# Designing an antibody Fv against a WYL domain-containing protein

The target is a WYL domain-containing protein from Pirellula sp. SH-Sr6A.

Target sequence: MELNGGKGRAMNAKEMVAINRAMQNPDDLVVQLQYIDKAGIITERVISPIRWLGGQSLLALCLCRETPRRFELARCSQIRLVRADDVLMPVPIRTIESATSLEPCLT

Starting Fv, numbered sequentially along each chain: VH: EVQLVQSGAEVKKPGESLKISCKGSGYSSDDFRIGWVRQMPGKGLEWMGIIDAGHSIIRYSPSFQGQVTISADKSISTAYLQWSSLKASDTAMYYCARNDVNIEVLDFWGQGTLVTVSS VL: DIQMTQSPSSLSASVGDRVTITCRASQSVSYDLNWYQQKPGKAPKLLIYAAFLLFSGVPSRFSGSGSGTDFTLTISSLQPEDFATYYCQQDYSDNPTFGQGTKVEVK

Structure prediction before any mutation:
Amino acid sequence: MELNGGKGRAMNAKEMVAINRAMQNPDDLVVQLQYIDKAGIITERVISPIRWLGGQSLLALCLCRETPRRFELARCSQIRLVRADDVLMPVPIRTIESATSLEPCLT
Amino acid sequence: EVQLVQSGAEVKKPGESLKISCKGSGYSSDDFRIGWVRQMPGKGLEWMGIIDAGHSIIRYSPSFQGQVTISADKSISTAYLQWSSLKASDTAMYYCARNDVNIEVLDFWGQGTLVTVSS
Amino acid sequence: DIQMTQSPSSLSASVGDRVTITCRASQSVSYDLNWYQQKPGKAPKLLIYAAFLLFSGVPSRFSGSGSGTDFTLTISSLQPEDFATYYCQQDYSDNPTFGQGTKVEVK
Repeated sequence: MELNGGKGRAMNAKEMVAINRAMQNPDDLVVQLQYIDKAGIITERVISPIRWLGGQSLLALCLCRETPRRFELARCSQIRLVRADDVLMPVPIRTIESATSLEPCLT
Repeated sequence: EVQLVQSGAEVKKPGESLKISCKGSGYSSDDFRIGWVRQMPGKGLEWMGIIDAGHSIIRYSPSFQGQVTISADKSISTAYLQWSSLKASDTAMYYCARNDVNIEVLDFWGQGTLVTVSS
Repeated sequence: DIQMTQSPSSLSASVGDRVTITCRASQSVSYDLNWYQQKPGKAPKLLIYAAFLLFSGVPSRFSGSGSGTDFTLTISSLQPEDFATYYCQQDYSDNPTFGQGTKVEVK
């Protein structure tokens, strides 16, 4: 039952479990996601979650730069749990095409 | 090392045009995102606008919209701030700063360009 | 526009003092609050981003706290090189505004 009440992106239970697992197992598990920055540019990120910041954001280490930052949950998509051993370092921040090209035309 | 080097100080008269520059080095030109900040003599910092040359994005503070032009030449990693007709009230220090694409803040700043406009 | 109000506008302090500077936003900026230091004749330097994250190379005596509308910069033990003007800046909105500054002077 996935009711999105017309509000921006809502994180589902599977995604929250993935983040919590990576947070609790930081040596073994990381998270890959797409992030829309304030300029509207979508990038692929590999992150190591540190802690939740209220109900709306996540403090995480961005493995591209090994730098902590806040990730706003509403801007995250394509959240996947990945084994740390499967990630080649350093991880680049890779620009992805606009959200329009990632969401097929509804017509 | 990330470095931003600005053009030298300028002394101008009201009505003259001016274009000042900010050259970045030590990071990828694909991540060339530069903000401009004004500081009037003895005053605080004022955000003027930002350019992301890699994605063709320019945004101005409402206070500076139509007062200045922000531009860039990505091929030489250089951002510009320009006036078509300077006023005495444009006398200020002008800083450029890199808006880092990872953390999205102004992390490294140029040395500033002092612009003096007087009759 | 989101207005940022710093308190105090200036203060006098001695080496070794604990210094606290506050910044209040006219509306919530979440954790999108940065602190800068500026010495006379020099460009500003980033100290704190995302309200509480210490920028690389900044001494650990600097710390930030707060979220929403009320934020604090703390210098745990003032050093001679810390006499400067400090600015907060919100970057929550499309018009990232600065506070008016707080000058920290030698007592």

All structures and binding outcomes here come from computation, not measurement.

## CDR-H2 and CDR-H3

What does VH Ile57Leu do in CDR-H2?

Prediction: Binding is essentially unchanged. Isoleucine rests against the target's Ile41, whereas leucine reaches the nearby Ala39. One small hydrophobic contact seems as good as the other. The starting design remains the parent, the best so far and the basis for the next replacement.

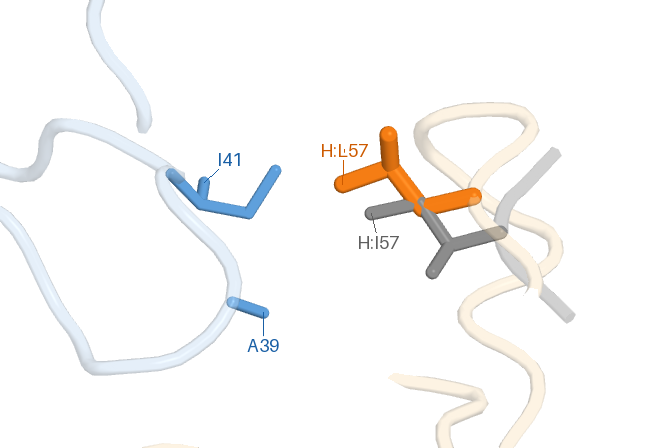
VH Ile57Leu beside the target's Ala39 and Ile41, with the old side chain gray, the new one orange and target residues blue. Only one of the repeated predictions is pictured each time, with dashes for its possible hydrogen bonds; the text counts only contacts that most of the models share.

How does CDR-H3 respond to VH Glu104Tyr?

Prediction: Binding is far weaker. Glutamate forms a salt bridge with the target's Arg69 and hydrogen-bonds to the Lys38 backbone, despite lying against the like-charged Asp37. The tyrosine design yields no reliable model of the complex, so lost charge pairing and added bulk are only plausible causes. The parent keeps Glu104.

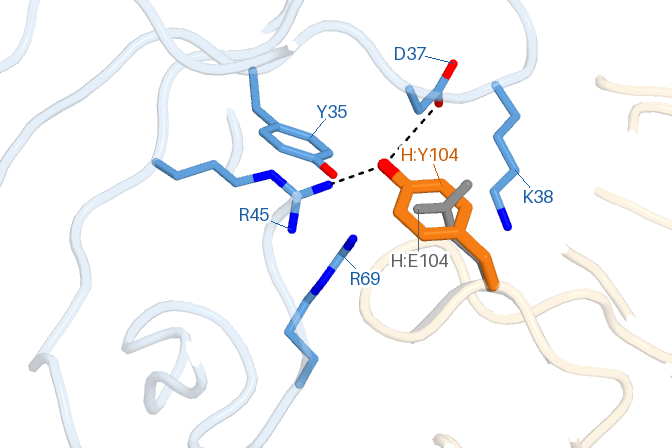
VH Glu104Tyr with the target's Asp37, Lys38 and Arg69.

What happens with VH Arg59Asp + Asn102Gln?

Prediction: The pair greatly weakens binding and is dropped. In CDR-H2, Arg59 only grazes the target's Lys38, and aspartate finds no consistent partner. In CDR-H3, Asn102 hydrogen-bonds to the target's Arg45 and Arg69 backbone while nestling against Cys62, Arg65 and Ile93. The longer glutamine keeps these neighbours and adds hydrogen bonds to Thr67 and the Arg65 backbone.

However, the Fv shifts, bringing VH Asp31 near the target's Glu103 and VH Arg98 near its Arg65. Repulsion may outweigh the new bonds, but neither replacement can be blamed alone.

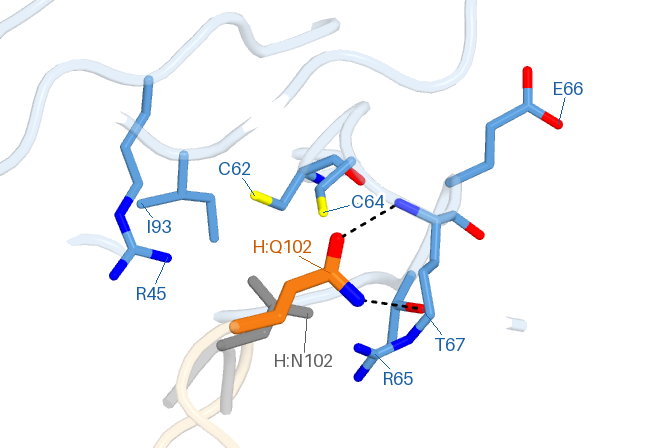
VH Asn102Gln among the target's Arg45, Cys62, Arg65, Thr67 and Ile93.

## The VL surface and the adjoining VH loops

What follows from VL Tyr31Asp in CDR-L1?

Prediction: Binding is weaker, so Tyr31 stays. The ring lies against the target's Leu53 and Arg70, while aspartate touches only Arg70 and forms no salt bridge. VL Phe52 also loses the target's Leu59, and VL Leu53 loses its Pro68, although VH His55 gains contact with its Thr95. Nonpolar surface appears more useful here than negative charge.

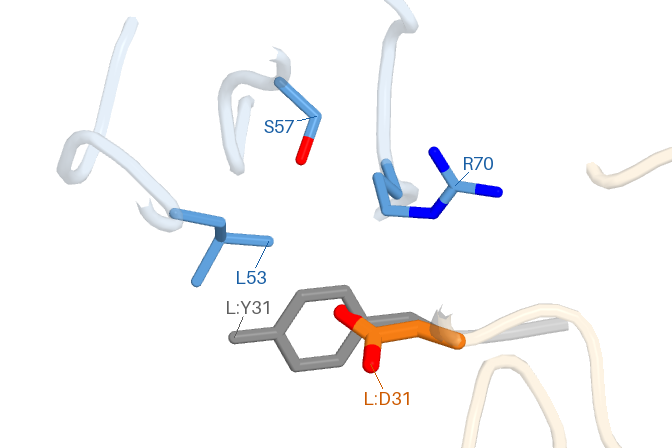
VL Tyr31Asp near the target's Leu53 and Arg70.

How does VH Asn102Tyr + Glu104Tyr fare?

Prediction: Binding weakens sharply, and the parent stands. Both original side chains make polar contacts with the target, Asn102 with Arg45 and Glu104 with Arg69. No dependable arrangement emerges with the tyrosines. Since Glu104Tyr alone already causes a large predicted loss, this design says little about tyrosine at VH 102.

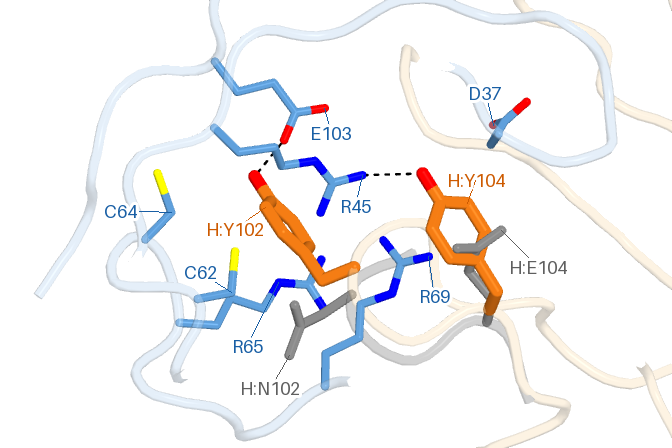
VH Asn102Tyr + Glu104Tyr with the target's Asp37, Arg45, Arg65 and Arg69.

What about a framework replacement, VL Tyr49Ile?

Prediction: Binding is much weaker, and Tyr49 is retained. The tyrosine hydrogen-bonds to the backbone of the target's Pro68. Isoleucine is shorter and has no hydroxyl to do this. Its design cannot be placed on the target with confidence, so the missing bond is a likely cause at most. Framework residues can evidently take part in recognition.

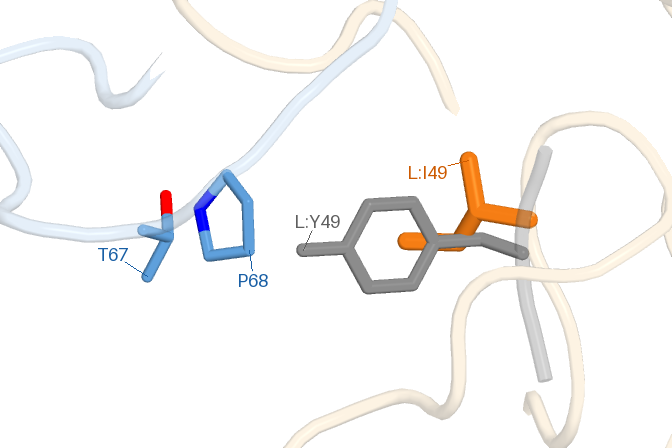
VL Tyr49Ile beside the target's Thr67 and Pro68.

What is the effect of VH Ile57Trp?

Prediction: This replacement weakens binding and is set aside. Tryptophan covers both Ala39 and Ile41 of the target, where isoleucine meets only Ile41. The contacts alone do not explain the loss. Given the neutral leucine result, the position may suit a medium aliphatic side chain better than a large ring.

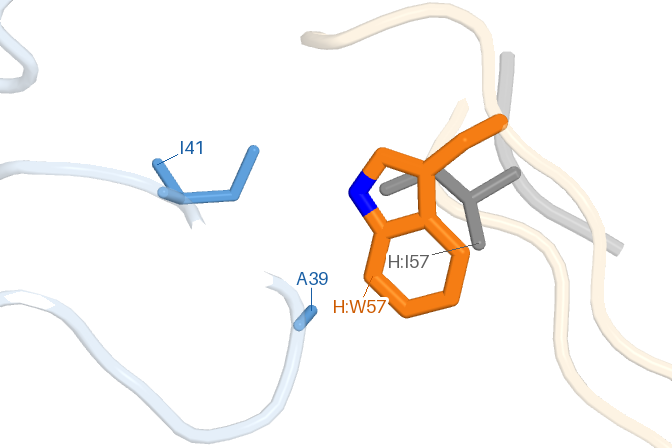
VH Ile57Trp with the target's Ala39 and Ile41.

How does CDR-L1 take VL Tyr31Phe + Asp32Lys?

Prediction: Binding is far weaker, leaving the parent in place. Phenylalanine retains the ring that meets the target's Leu53 and Arg70. Lysine, however, reverses the charge of Asp32, which bridges the target's Lys38 and Arg70. Repulsion is the natural suspect, but the binding geometry is uncertain and the replacements are not tested separately.

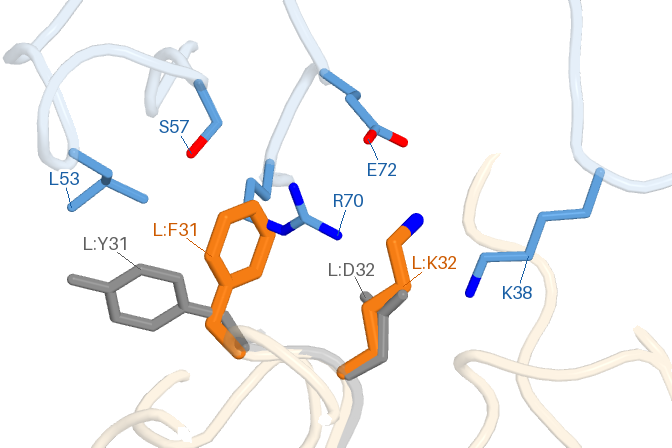
VL Tyr31Phe + Asp32Lys laid onto the parent's pose, near the target's Lys38, Leu53 and Arg70.

What comes of VH Asn102Phe + VL Asp32Tyr?

Prediction: A large loss of binding follows, and neither replacement is kept. Phenylalanine lacks the amide that bonds to the target's Arg45, and tyrosine lacks the charge that pairs with its Lys38 and Arg70. Either loss could matter, and no trustworthy structure is available to help distinguish them.

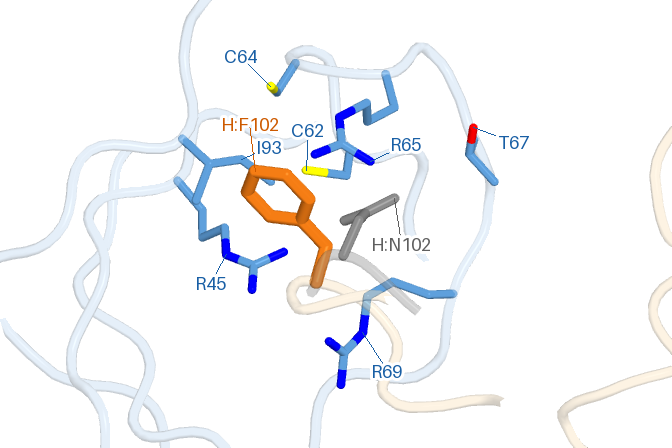
VH Asn102Phe laid onto the parent's pose, among the target's Arg45, Cys62, Arg65 and Arg69.

## The VH loops around the target's Asp37 and Arg65

What does VH Asp31Ser + Val101Phe do?

Prediction: Binding is stronger, and this design becomes the parent. In CDR-H1, serine gives up the salt bridge from Asp31 to the target's Arg65 and has no stable contact. In CDR-H3, phenylalanine preserves valine's backbone hydrogen bond to the target's Arg45 and adds packing against Ile41, Thr43 and Ile93.

The Fv also moves: VH Asn102 gains a backbone bond to the target's Arg45 but stops packing against Arg65, which VH Arg98 now approaches. Burying the ring plausibly offsets the lost salt bridge, though the credit belongs to the pair.

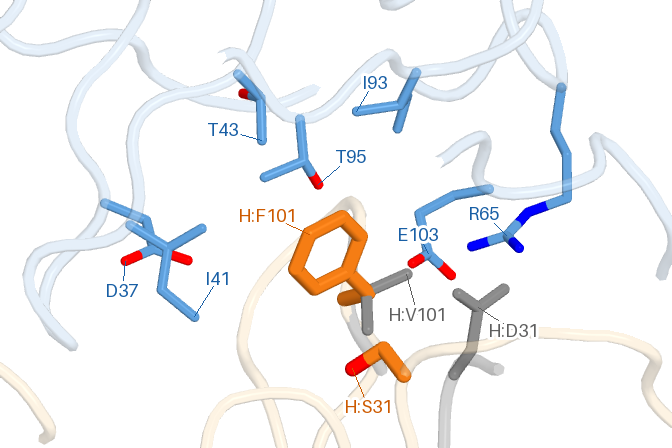
VH Asp31Ser + Val101Phe with the target's Ile41, Thr43, Arg65 and Ile93.

On this parent, what does VH Asn102Phe do alone?

Prediction: It weakens binding, so asparagine stays. The backbone bonds to the target's Arg45 and Arg69 survive, as does contact with Ile93. The ring leaves Cys62 and touches Cys64, Arg65 and Glu103, but the side-chain hydrogen bond to Arg45 disappears. Broader packing apparently cannot substitute for a compact polar group.

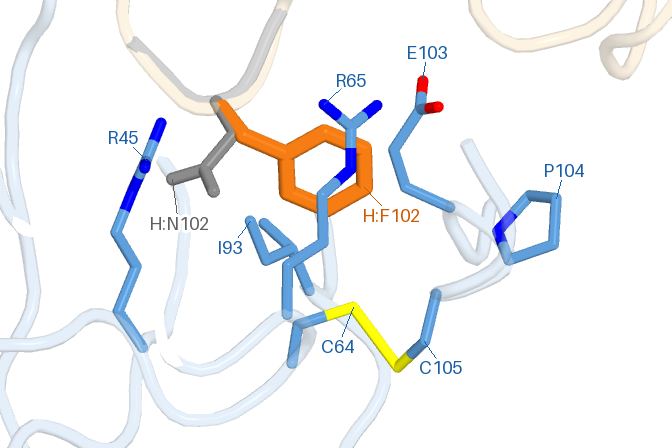
VH Asn102Phe among the target's Arg45, Cys64, Arg65, Ile93 and Glu103.

How does VH Arg33Trp play out in CDR-H1?

Prediction: Binding is much weaker, and the parent keeps Arg33. Arginine forms a salt bridge with the target's Asp37, whereas tryptophan merely brushes Asp37 and Ala39. The positive charge may be especially useful because that aspartate also lies close to VH Glu104.

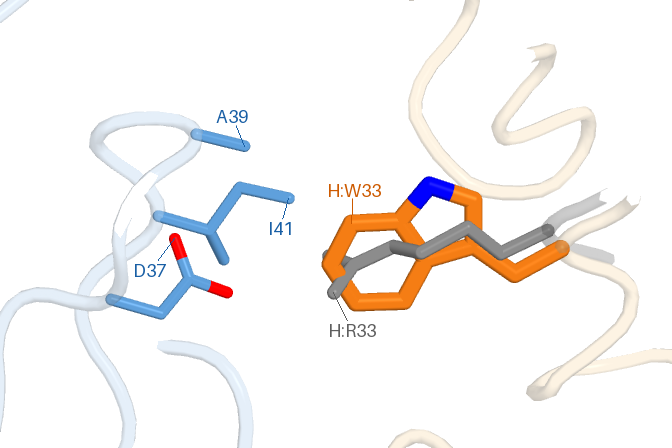
VH Arg33Trp near the target's Asp37 and Ala39.

What changes with VH Asn102Asp?

Prediction: The replacement strengthens binding and gives a new parent. Aspartate is nearly the same shape as asparagine, and it keeps the backbone bonds and the packing against the target's Cys62 and Ile93. Its carboxylate turns the hydrogen bond with Arg45 into a salt bridge and also pairs with Arg65. The gain probably comes from adding complementary charge without adding bulk.

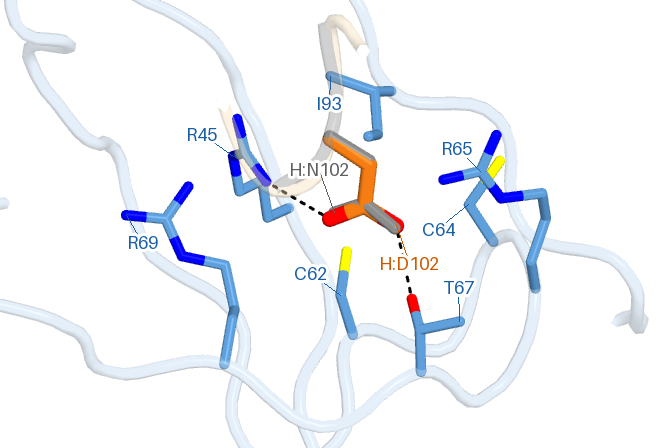
VH Asn102Asp with the target's Arg45, Cys62, Arg65, Arg69 and Ile93.

And VH Asp100Phe, in the same loop?

Prediction: Binding becomes far weaker, so Asp100 remains. Its salt bridge with the target's Arg65 gives way to a glancing contact. VH Phe101 and Asp102 both lose their backbone bonds to the target's Arg45, and Asp102 trades Cys62 for contact with Asp37 and a salt bridge to Arg69. Asp100 may therefore help position its neighbours.

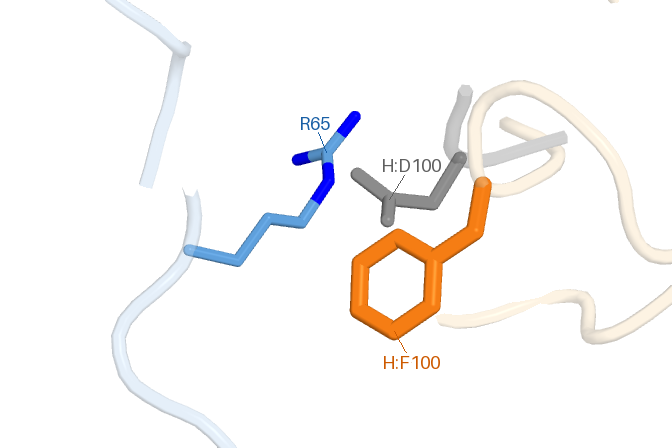
VH Asp100Phe beside the target's Arg65.

What does VH Asp52Tyr do in CDR-H2?

Prediction: Binding is stronger, and the replacement is carried forward. Aspartate hardly reaches the target's Ile41, while tyrosine settles against Ala39 in a target loop. An uncharged ring likely suits this small nonpolar patch better than a carboxylate does.

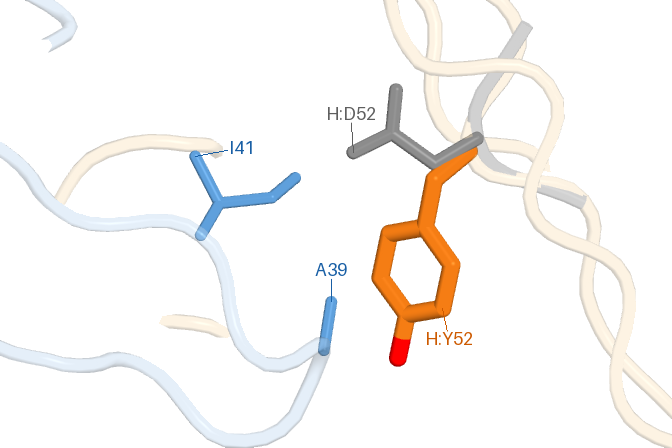
VH Asp52Tyr near the target's Ala39 and Ile41, with the previous binder laid onto the new pose.

## The whole interface

The best design carries VH Asp31Ser + Asp52Tyr + Val101Phe + Asn102Asp. Its predicted binding is far stronger than that of the starting Fv, and its interface is modelled confidently. In this complex, VH Ser31 hydrogen-bonds to the target's Glu103, and VH Phe101 lies against its Ile93 and Glu103.

Final sequence: VH: EVQLVQSGAEVKKPGESLKISCKGSGYSSDSFRIGWVRQMPGKGLEWMGIIYAGHSIIRYSPSFQGQVTISADKSISTAYLQWSSLKASDTAMYYCARNDFDIEVLDFWGQGTLVTVSS VL: DIQMTQSPSSLSASVGDRVTITCRASQSVSYDLNWYQQKPGKAPKLLIYAAFLLFSGVPSRFSGSGSGTDFTLTISSLQPEDFATYYCQQDYSDNPTFGQGTKVEVK

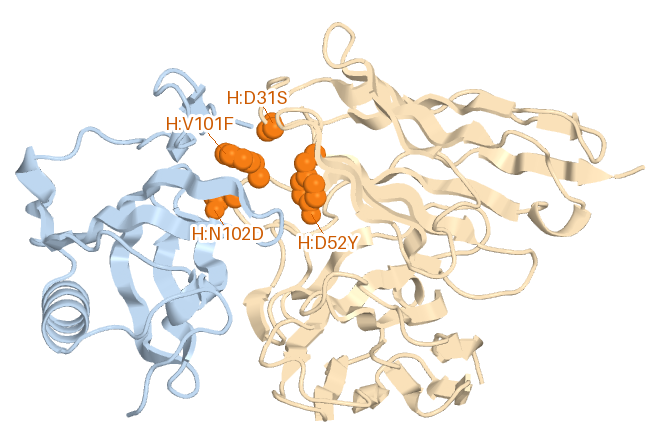
The final complex, with the target pale blue, the binder pale orange and side chains that differ from the start as orange spheres.

What does this target want from a binder? The predictions favor acidic side chains facing its basic residues: VH Asp100 at Arg65, VH Asp102 between Arg45 and Arg65, and VH Glu104 at Arg69. VL Asp32 pairs similarly with Lys38 and Arg70, though it is only replaced alongside other residues. The target's Asp37 calls for a positive partner, VH Arg33.

Around these charges, the predictions favor aromatic rings on nonpolar surface: VH Tyr52 on the target's Ala39, VL Tyr31 on its Leu53 and, together with VH Ser31, VH Phe101 on its Ile93. They also favor keeping VL Tyr49 for its bond to the target's Pro68 backbone, and isoleucine or leucine at VH 57.

They argue against aromatics at VH 33, 100, 102 or 104, tryptophan at VH 57 and aspartate at VL 31. Added contacts do not guarantee stronger predicted binding: each side chain needs the size and charge that suit its site.